User: The target is the HPr family phosphocarrier protein of Alicyclobacillus fastidiosus: MFRKKVTVHETSLTHQEASQIVREAHRFSSDIYIEKGNKTASAKSVLGLIALMISPGETVTVAASGTDAGLAVQSISTLLEK

The starting antibody Fv, numbered sequentially along each chain, is: VH: EVQLVESGGGVVQPGGSLRLSCAVSGFTVSSYIMHWVRQAPGKGLDWVSLIFADGGSKYYADSVKGRFTISRDSSKNSLYLQMNSLRTEDTALYYCAKEASEGFVSLRGAFDIWGQGTMVTVSS VL: DIQMTQSPSSLSASVGDRVTITCRASQSIENLLNWYQQKPGKAPKLLIYVANKLQSGVPSRFSGSGSGTDFTLTISSLQPEDFATYYCQQADDYPYTFGPGTKVDIK

Structure prediction before any mutation:
């Protein structure tokens, strides 16, 4: 299980930004989640990511489990940071 | 109606094996993070294992790692726990549980639906 | 692993009493603390999540408070159906861990 805290530096997560994260997440076989407090959404779900309502400057956690989880966490964290 | 029904418990000797089943109705088993939690007689609750929703990645408590395997079968809408190399300290009532959700988000670590459990007794 | 403790281990109270149960985590878990009720012979039932939010269908006499390491479950006016064992559980990190439980008996 890999987990990394990330400070989001972009604008609010729009449908377009959520779609970009989902496309990148699908490159990995791991389960990938974004955690905001107790709320968690799959990084492979556009509607889930939008429902988290992540704002710029918020801290979230990227968590992944699977054979490529370390690479997945790094890639998704980079997208959320910039 | 949402329901979890565990089965497959029994009495086994140390070193033995059992396979527990959890029949799921009212939701699709692969759509939610599913858990096994156990409770030794007269004792508290002890988290055992989970299986993630999408890719089905698995995670285990250290006390069972390498001996227990969580799995699911979407065609039967069921969750399983294969228990090998059983020890007396594995004696417990085993529950399956669903992680709670609100719409498209999970409520991390909150278990909103539980079965009634199936008893596993490991004794010589 | 995050260790959870509860106090008291058991208590006796009368119908109508205010009951308070405490839970302590070995490190800060922010507000990621859940409470469960378990009656004899039954599965646990989720009462409260994220320290202070009531699960659907839970009576308003139940409330939770706290953050960081110290948490409280309160039953404002104990009812006959509330005798049970109450468990806290941290949801901050794997493995999820439970407190040892607090048994509430009717006097």
């Amino acid at each position: 299980m890999f987990r990394k805290k990330v400070t989001v530096h972009e604008t609010s997560l729009t449908h377009q930004e959520a779609s970009q994260i989902v496309r990148e997440a699908h490159r990995f076989s791991s389960d990938i989640y974004i955690e905001k407090g107790n709320k968690t959404a799959s990084a492979k779900s556009v509607l889930g990511l939008i429902a988290l309502m992540i704002s710029p400057g918020e801290t979230v956690t990227v968590a992944a489990s699977g054979t490529d989880a370390g690479l997945a966490v790094q890639s998704i964290s980079t997208l959320l940071e910039k | 109606e949402v329901q979890l029904v565990e089965s497959g418990g029994g009495v086994v000797q140390p070193g033995g094996s059992l396979r527990l089943s959890c029949a799921v109705s009212g939701f699709t088993v692969s759509s939610y993070i599913m858990h096994w939690v156990r409770q030794a007689p007269g004792k508290g609750l002890d988290w055992v294992s989970l299986i993630f929703a999408d890719g089905g990645s698995k995670y285990y408590a250290d006390s069972v790692k390498g001996r227990f395997t969580i799995s699911r079968d979407s065609s039967k809408n069921s969750l399983y726990l294969q228990m090998n190399s059983l020890r007396t300290e594995d004696t417990a009532l085993y529950y399956c549980a669903k992680e709670a959700s609100e719409g498209f988000v999970s409520l991390r670590g909150a278990f909103d639906i539980w079965g009634q459990g199936t008893m596993v007794t490991v004794s010589s | 692993d995050i260790q959870m403790t509860q106090s008291p281990s058991s208590l006796s109270a009368s119908v109508g009493d205010r009951v308070t149960i405490t839970c302590r985590a070995s490190q800060s878990i922010e507000n990621l603390l859940n409470w469960y009720q378990q009656k004899p012979g039954k599965a646990p039932k989720l009462l409260i999540y994220v320290a202070n939010k009531l699960q659907s269908g839970v009576p308003s006499r139940f409330s939770g408070s706290g953050s960081g390491t110290d948490f409280t479950l309160t039953i404002s006016s104990l009812q006959p159906e509330d005798f049970a064992t109450y468990y806290c559980q941290q949801a901050d990190d794997y493995p999820y861990t439970f407190g040892p439980g607090t048994k509430v008996d009717i006097k």

Reply: All structures and binding changes here are computed predictions, not measurements.

User: True or false: heavy-chain Phe52→Trp + Lys58→Thr + Val105→Ile + light-chain Leu32→Ile weakens predicted binding.

Reply: False, predicted binding strengthens, making this mutant the incumbent. In CDR-H2, Trp52 keeps target Met1, Asp31 and Tyr33 and trades Ser65 for Ala63 and Ala64, while Thr58 only grazes the target. In CDR-H3, Ile105 adds target Lys39 to Ala51 and Leu52. In CDR-L1, Ile32 adds target Gly37 to Asn38. Broader packing probably helps, though no replacement is isolated.

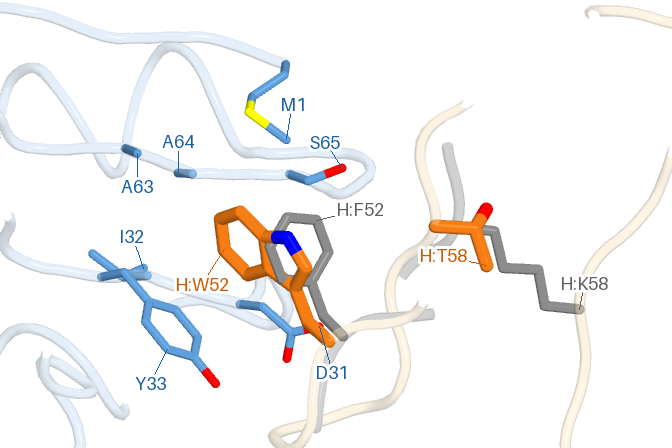
Heavy-chain Phe52→Trp + Lys58→Thr near target Met1, Asp31 and Tyr33, with old side chains gray, new ones orange and target residues blue. Only one of the repeated predictions is pictured each time, with dashes for its possible hydrogen bonds; a bond that most other predictions lack is treated as absent in the text.

User: Is predicted binding stronger or weaker with heavy-chain Asp54→Leu?

Reply: Stronger, and Leu54 stays. Asp54 hydrogen-bonds to target Ser42 but sits near the like-charged Asp31. Leucine makes no steady contact here, so relief from repulsion is the likely benefit.

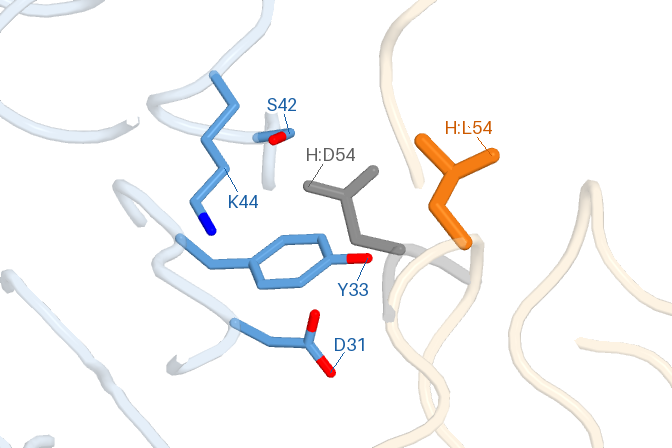
Heavy-chain Asp54→Leu near target Asp31 and Ser42.

User: Does heavy-chain Gly56→Tyr + Leu107→Pro + light-chain Asp92→Ser + Asp93→Ser strengthen predicted binding?

Reply: No, it becomes far weaker, with no reliable pose. In the incumbent, Gly56 makes a backbone hydrogen bond to target Asp31, and both CDR-L3 aspartates engage target Arg3. Serines cannot offer that charge, and tyrosine or proline may distort the loops.

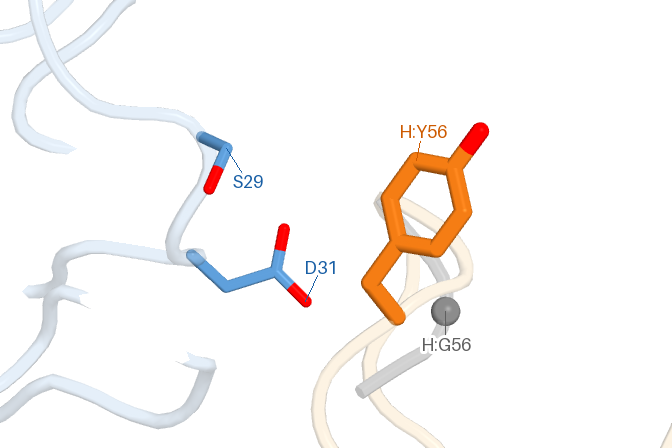
Heavy-chain Gly56→Tyr, overlaid on the earlier pose near target Ser29 and Asp31.

User: True or false: relative to the incumbent, heavy-chain Ala110→Lys would favor predicted binding.

Reply: True, and it is carried forward. Neither side chain at this CDR-H3 position steadily touches the target, and Trp52 loses target Ala64, so the contacts leave the gain unexplained.

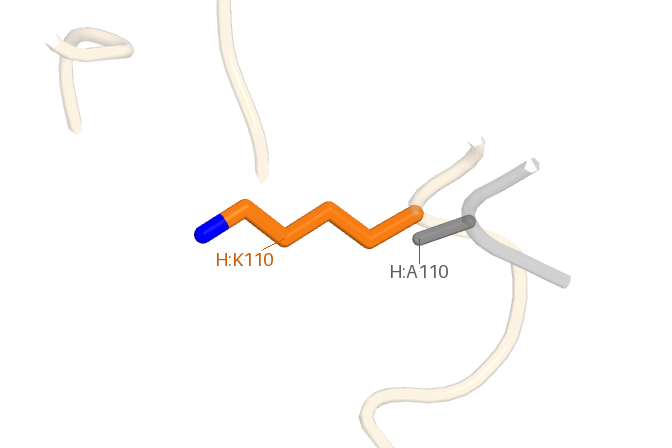
Heavy-chain Ala110→Lys, with no target residue close enough to draw.

User: Would heavy-chain Gly56→Asp + Phe104→Ile + Arg108→Phe hurt the modelled grip?

Reply: Yes, severely, leaving the placement uncertain. The incumbent's Arg108 forms a salt bridge with target Glu35, which phenylalanine cannot make, and Phe104 rests against target Leu47 and Gly48. Asp56 would also put an acid near target Asp31. Any of these could contribute.

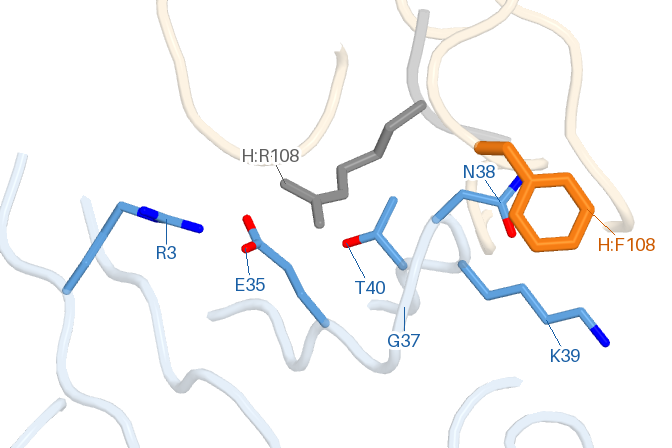
Heavy-chain Arg108→Phe, overlaid on the earlier pose near target Glu35 and Asn38.

User: True or false: heavy-chain Leu54→Asp + Leu107→Glu + light-chain Ile32→Glu weakens predicted binding.

Reply: True, greatly, although Glu107 gains a salt bridge to target Lys39 and Glu32 a hydrogen bond to the target's Asn38 backbone. Position 32 loses target Gly37, and position 54 loses the backbone bond to target Tyr33 that Leu54 makes in the incumbent. The acid returning beside target Asp31 may also cost.

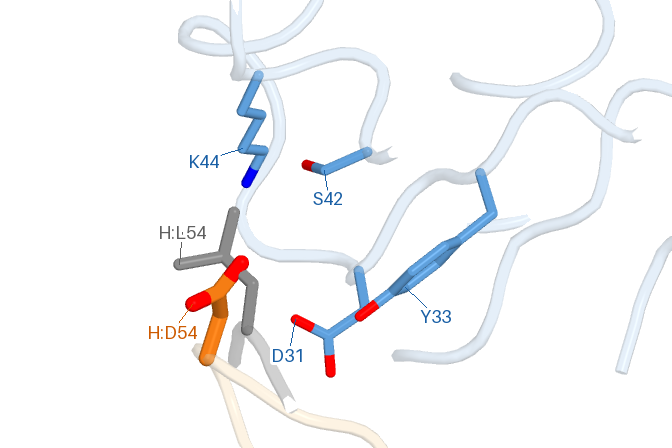
Heavy-chain Leu54→Asp near target Asp31 and Tyr33.

User: Is predicted binding stronger or weaker with heavy-chain Trp52→Phe + Leu54→His + Ser57→His + light-chain Ile32→Arg?

Reply: Much weaker. His54 loses target Tyr33 and Arg32 loses target Gly37. Yet Phe52 still meets target Tyr33, and His57 keeps its bonds to target Asp31 while touching more of the surface. The contacts give no clear cause.

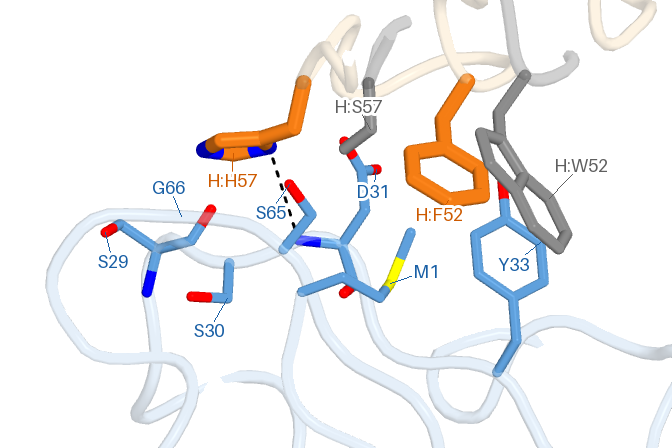
Heavy-chain Ser57→His + Trp52→Phe near target Asp31, Tyr33 and Ser65.

User: Does heavy-chain Ile105→Lys strengthen predicted binding?

Reply: No, it falls sharply, and no dependable pose emerges. Ile105 nestles against target Ala51, Leu52 and Lys39. Lysine would bring a charge to a largely nonpolar patch, beside another positive residue, which plausibly explains the loss.

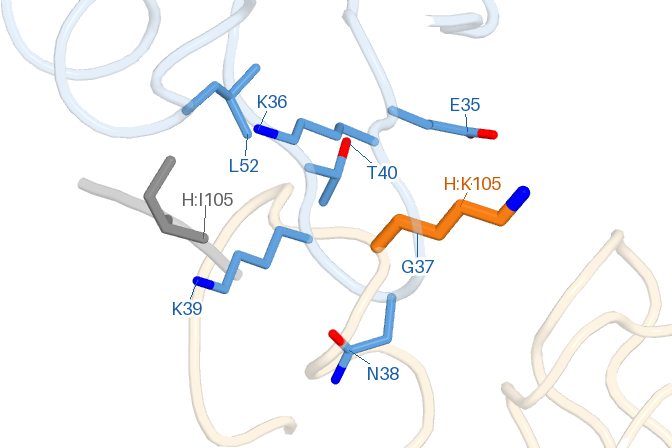
Heavy-chain Ile105→Lys, overlaid on the earlier pose near target Lys39 and Leu52.

User: True or false: heavy-chain Tyr59→His would favor predicted binding.

Reply: False; it barely shifts, so Tyr59 stays. Either ring lies against target Met1, suggesting some tolerance here, although light-chain Asp92 loses its backbone bond to target Arg3.

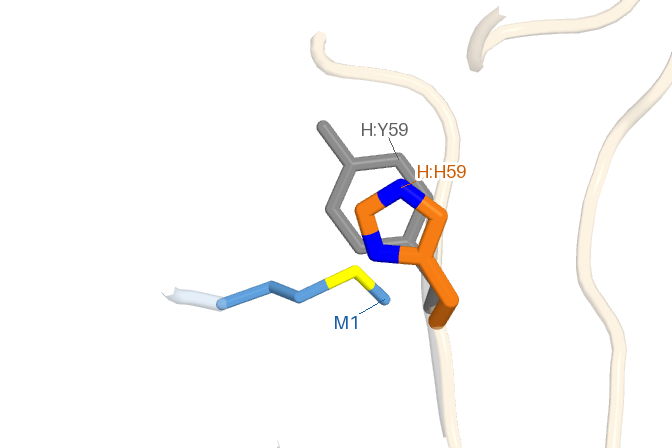
Heavy-chain Tyr59→His near target Met1.

User: Would heavy-chain Ser57→Asn + Phe104→Trp + light-chain Asp92→Thr hurt the modelled grip?

Reply: Yes, badly. Asn57 keeps the backbone bond to target Asp31 but loses serine's side-chain bond, and Thr92 only brushes target Arg3. The larger Trp104 reaches nothing beyond target Leu47 and Gly48. The lost hydrogen bonds are plausible causes.

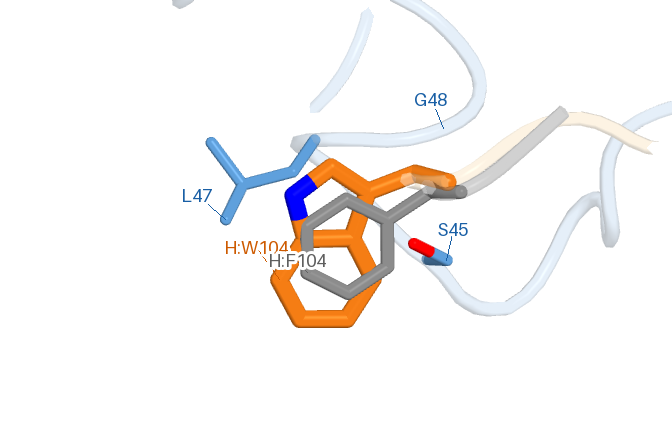
Heavy-chain Phe104→Trp near target Leu47 and Gly48.

User: True or false: heavy-chain Ser57→Lys + light-chain Ile32→Met + Asp93→Leu weakens predicted binding.

Reply: True, by a wide margin, and the pose is unresolved. Leucine cannot reproduce Asp93's salt bridge with target Arg3. Lysine may be too long to replace serine against target Asp31, despite the complementary charge, and methionine's share is unknown.

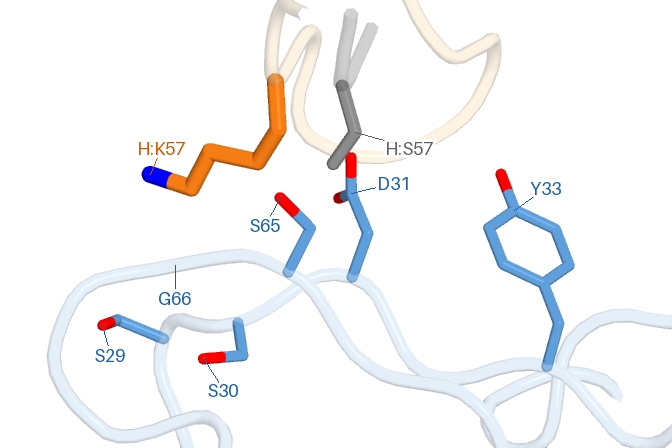
Heavy-chain Ser57→Lys near target Asp31 and Ser65.

User: Is predicted binding stronger or weaker with heavy-chain Leu54→Tyr?

Reply: Neither; it is about equal, and Leu54 remains. Tyrosine keeps the backbone bond to target Tyr33 and adds packing against Ser42 and Lys44. Extra bulk apparently earns little here.

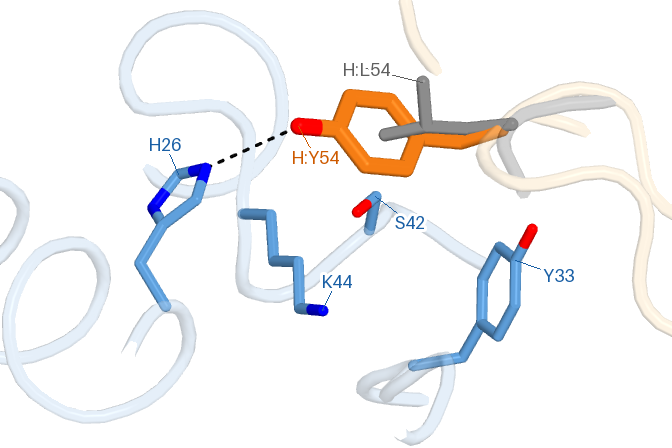
Heavy-chain Leu54→Tyr near target Tyr33, Ser42 and Lys44.

User: Does heavy-chain Ser57→Asn + Ile105→Asp + light-chain Ile32→Gln strengthen predicted binding?

Reply: No, it is far weaker, without a trustworthy pose. Aspartate, like lysine, probably suits target Ala51 and Leu52 poorly, but the other replacements also alter residues touching target Asp31 and Gly37.

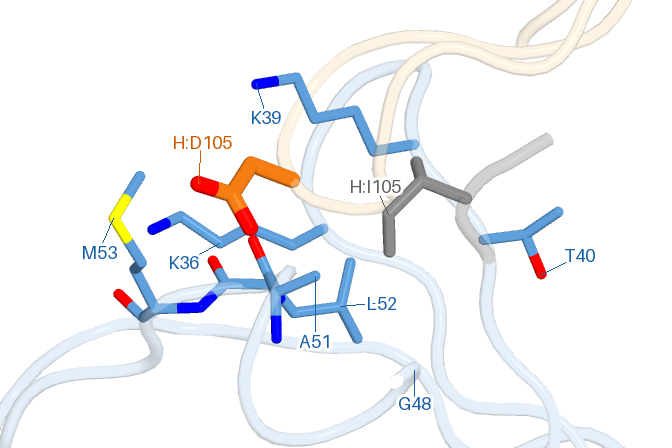
Heavy-chain Ile105→Asp, overlaid on the earlier pose near target Ala51 and Leu52.

User: True or false: heavy-chain Trp52→Asp + Ser106→Ala + light-chain Glu30→Trp would favor predicted binding.

Reply: False; it strongly disfavors it, and the complex cannot be placed reliably. Losing the ring against target Tyr33 seems the likeliest cause. Ser106 bonds to target Thr40 through its backbone, which alanine could preserve, and Glu30 only skims target Lys5.

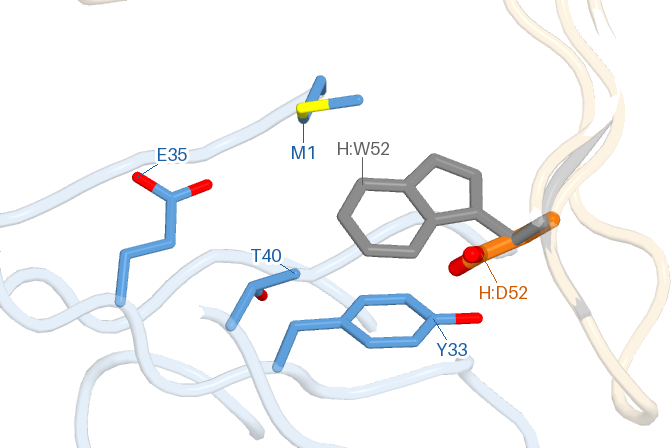
Heavy-chain Trp52→Asp, overlaid on the earlier pose near target Met1 and Tyr33.

User: Would heavy-chain Leu54→Thr + Tyr59→Ile + Arg108→Lys hurt the modelled grip?

Reply: No, it improves it, and this mutant becomes the incumbent. Thr54 keeps the bond to target Tyr33 and adds Ser42, while Ile59 still covers target Met1. Lys108 retains the salt bridge to target Glu35 and the backbone bond to Asn38, giving up the bond to Gly37. The credit cannot be divided.

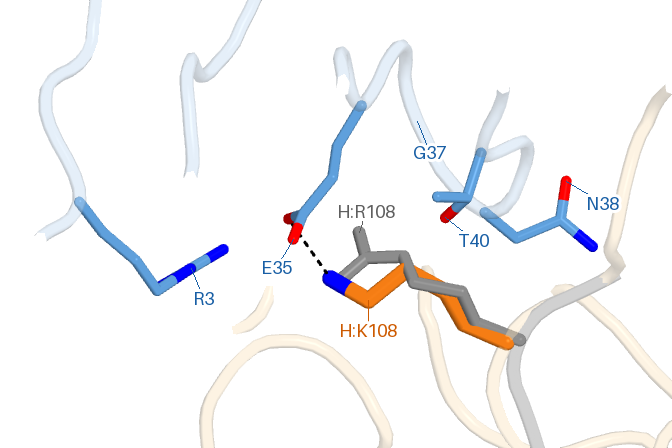
Heavy-chain Arg108→Lys near target Glu35, Gly37 and Asn38.

User: True or false: light-chain Ile32→Gln weakens predicted binding.

Reply: True, substantially. Glutamine still touches target Asn38 but loses Gly37, and light-chain Asp92 loses its bond to target Arg3. This target loop seems to prefer a compact hydrophobic partner.

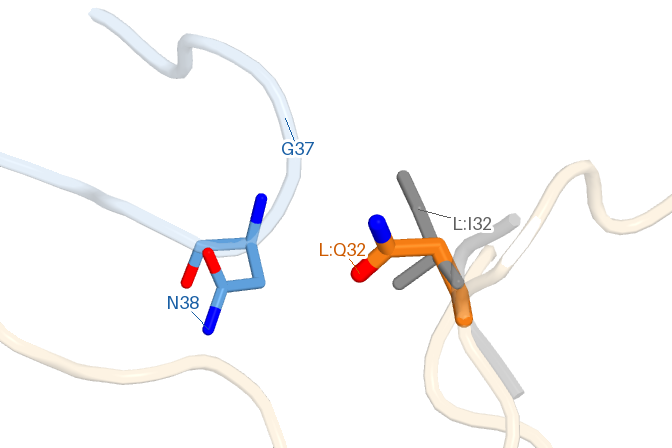
Light-chain Ile32→Gln near target Gly37 and Asn38.

User: Is predicted binding stronger or weaker with heavy-chain Ser57→His + Ser106→Gly + Lys108→Arg?

Reply: Weaker, so the incumbent stands. His57 keeps its bonds to target Asp31, Gly106 keeps target Thr40, and Arg108 regains target Gly37. The contacts do not explain the decline, though glycine might loosen the loop.

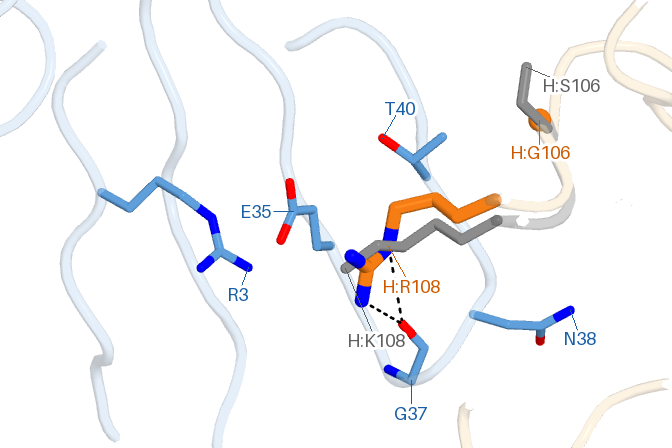
Heavy-chain Lys108→Arg + Ser106→Gly near target Glu35, Gly37 and Thr40.

User: Which design is best overall, and what does this target want?

Reply: The best carries heavy-chain Trp52, Thr54, Thr58, Ile59, Ile105, Lys108 and Lys110 with light-chain Ile32. It has a confidently modelled interface and is predicted to bind far better than the start: VH: EVQLVESGGGVVQPGGSLRLSCAVSGFTVSSYIMHWVRQAPGKGLDWVSLIWATGGSTIYADSVKGRFTISRDSSKNSLYLQMNSLRTEDTALYYCAKEASEGFISLKGKFDIWGQGTMVTVSS VL: DIQMTQSPSSLSASVGDRVTITCRASQSIENILNWYQQKPGKAPKLLIYVANKLQSGVPSRFSGSGSGTDFTLTISSLQPEDFATYYCQQADDYPYTFGPGTKVDIK

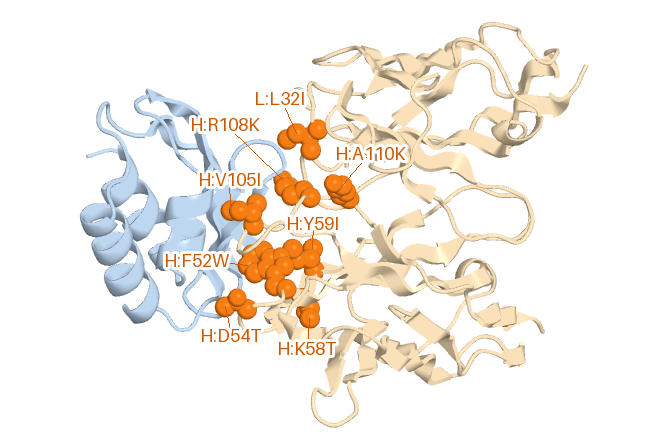
The final complex, with the target pale blue, the binder pale orange and side chains that differ from the start as orange spheres.

Reply: The predictions favor nonpolar packing supported by specific polar links. On the heavy chain, that means an aromatic at 52 against target Tyr33, Phe104 and Ile105 on the target's helical patch from Leu47 to Leu52, and an uncharged residue at 54. Ser57 bonds to target Asp31, the backbone at 106 pairs with target Thr40, and a positive side chain at 108 meets target Glu35. Position 59 accepts varied side chains over target Met1, and Lys110 helps for unclear reasons.

On the light chain, they favor Ile32 against target Gly37 and Asn38, with Asp92 and Asp93 facing target Arg3.

Single replacements argue most clearly against heavy-chain Asp54 and Lys105 and light-chain Gln32. Combined mutants suggest, less firmly, that heavy-chain Gly56 and Ser57 should stay small and both salt bridges should be preserved. Extra contacts alone do not ensure better predicted binding.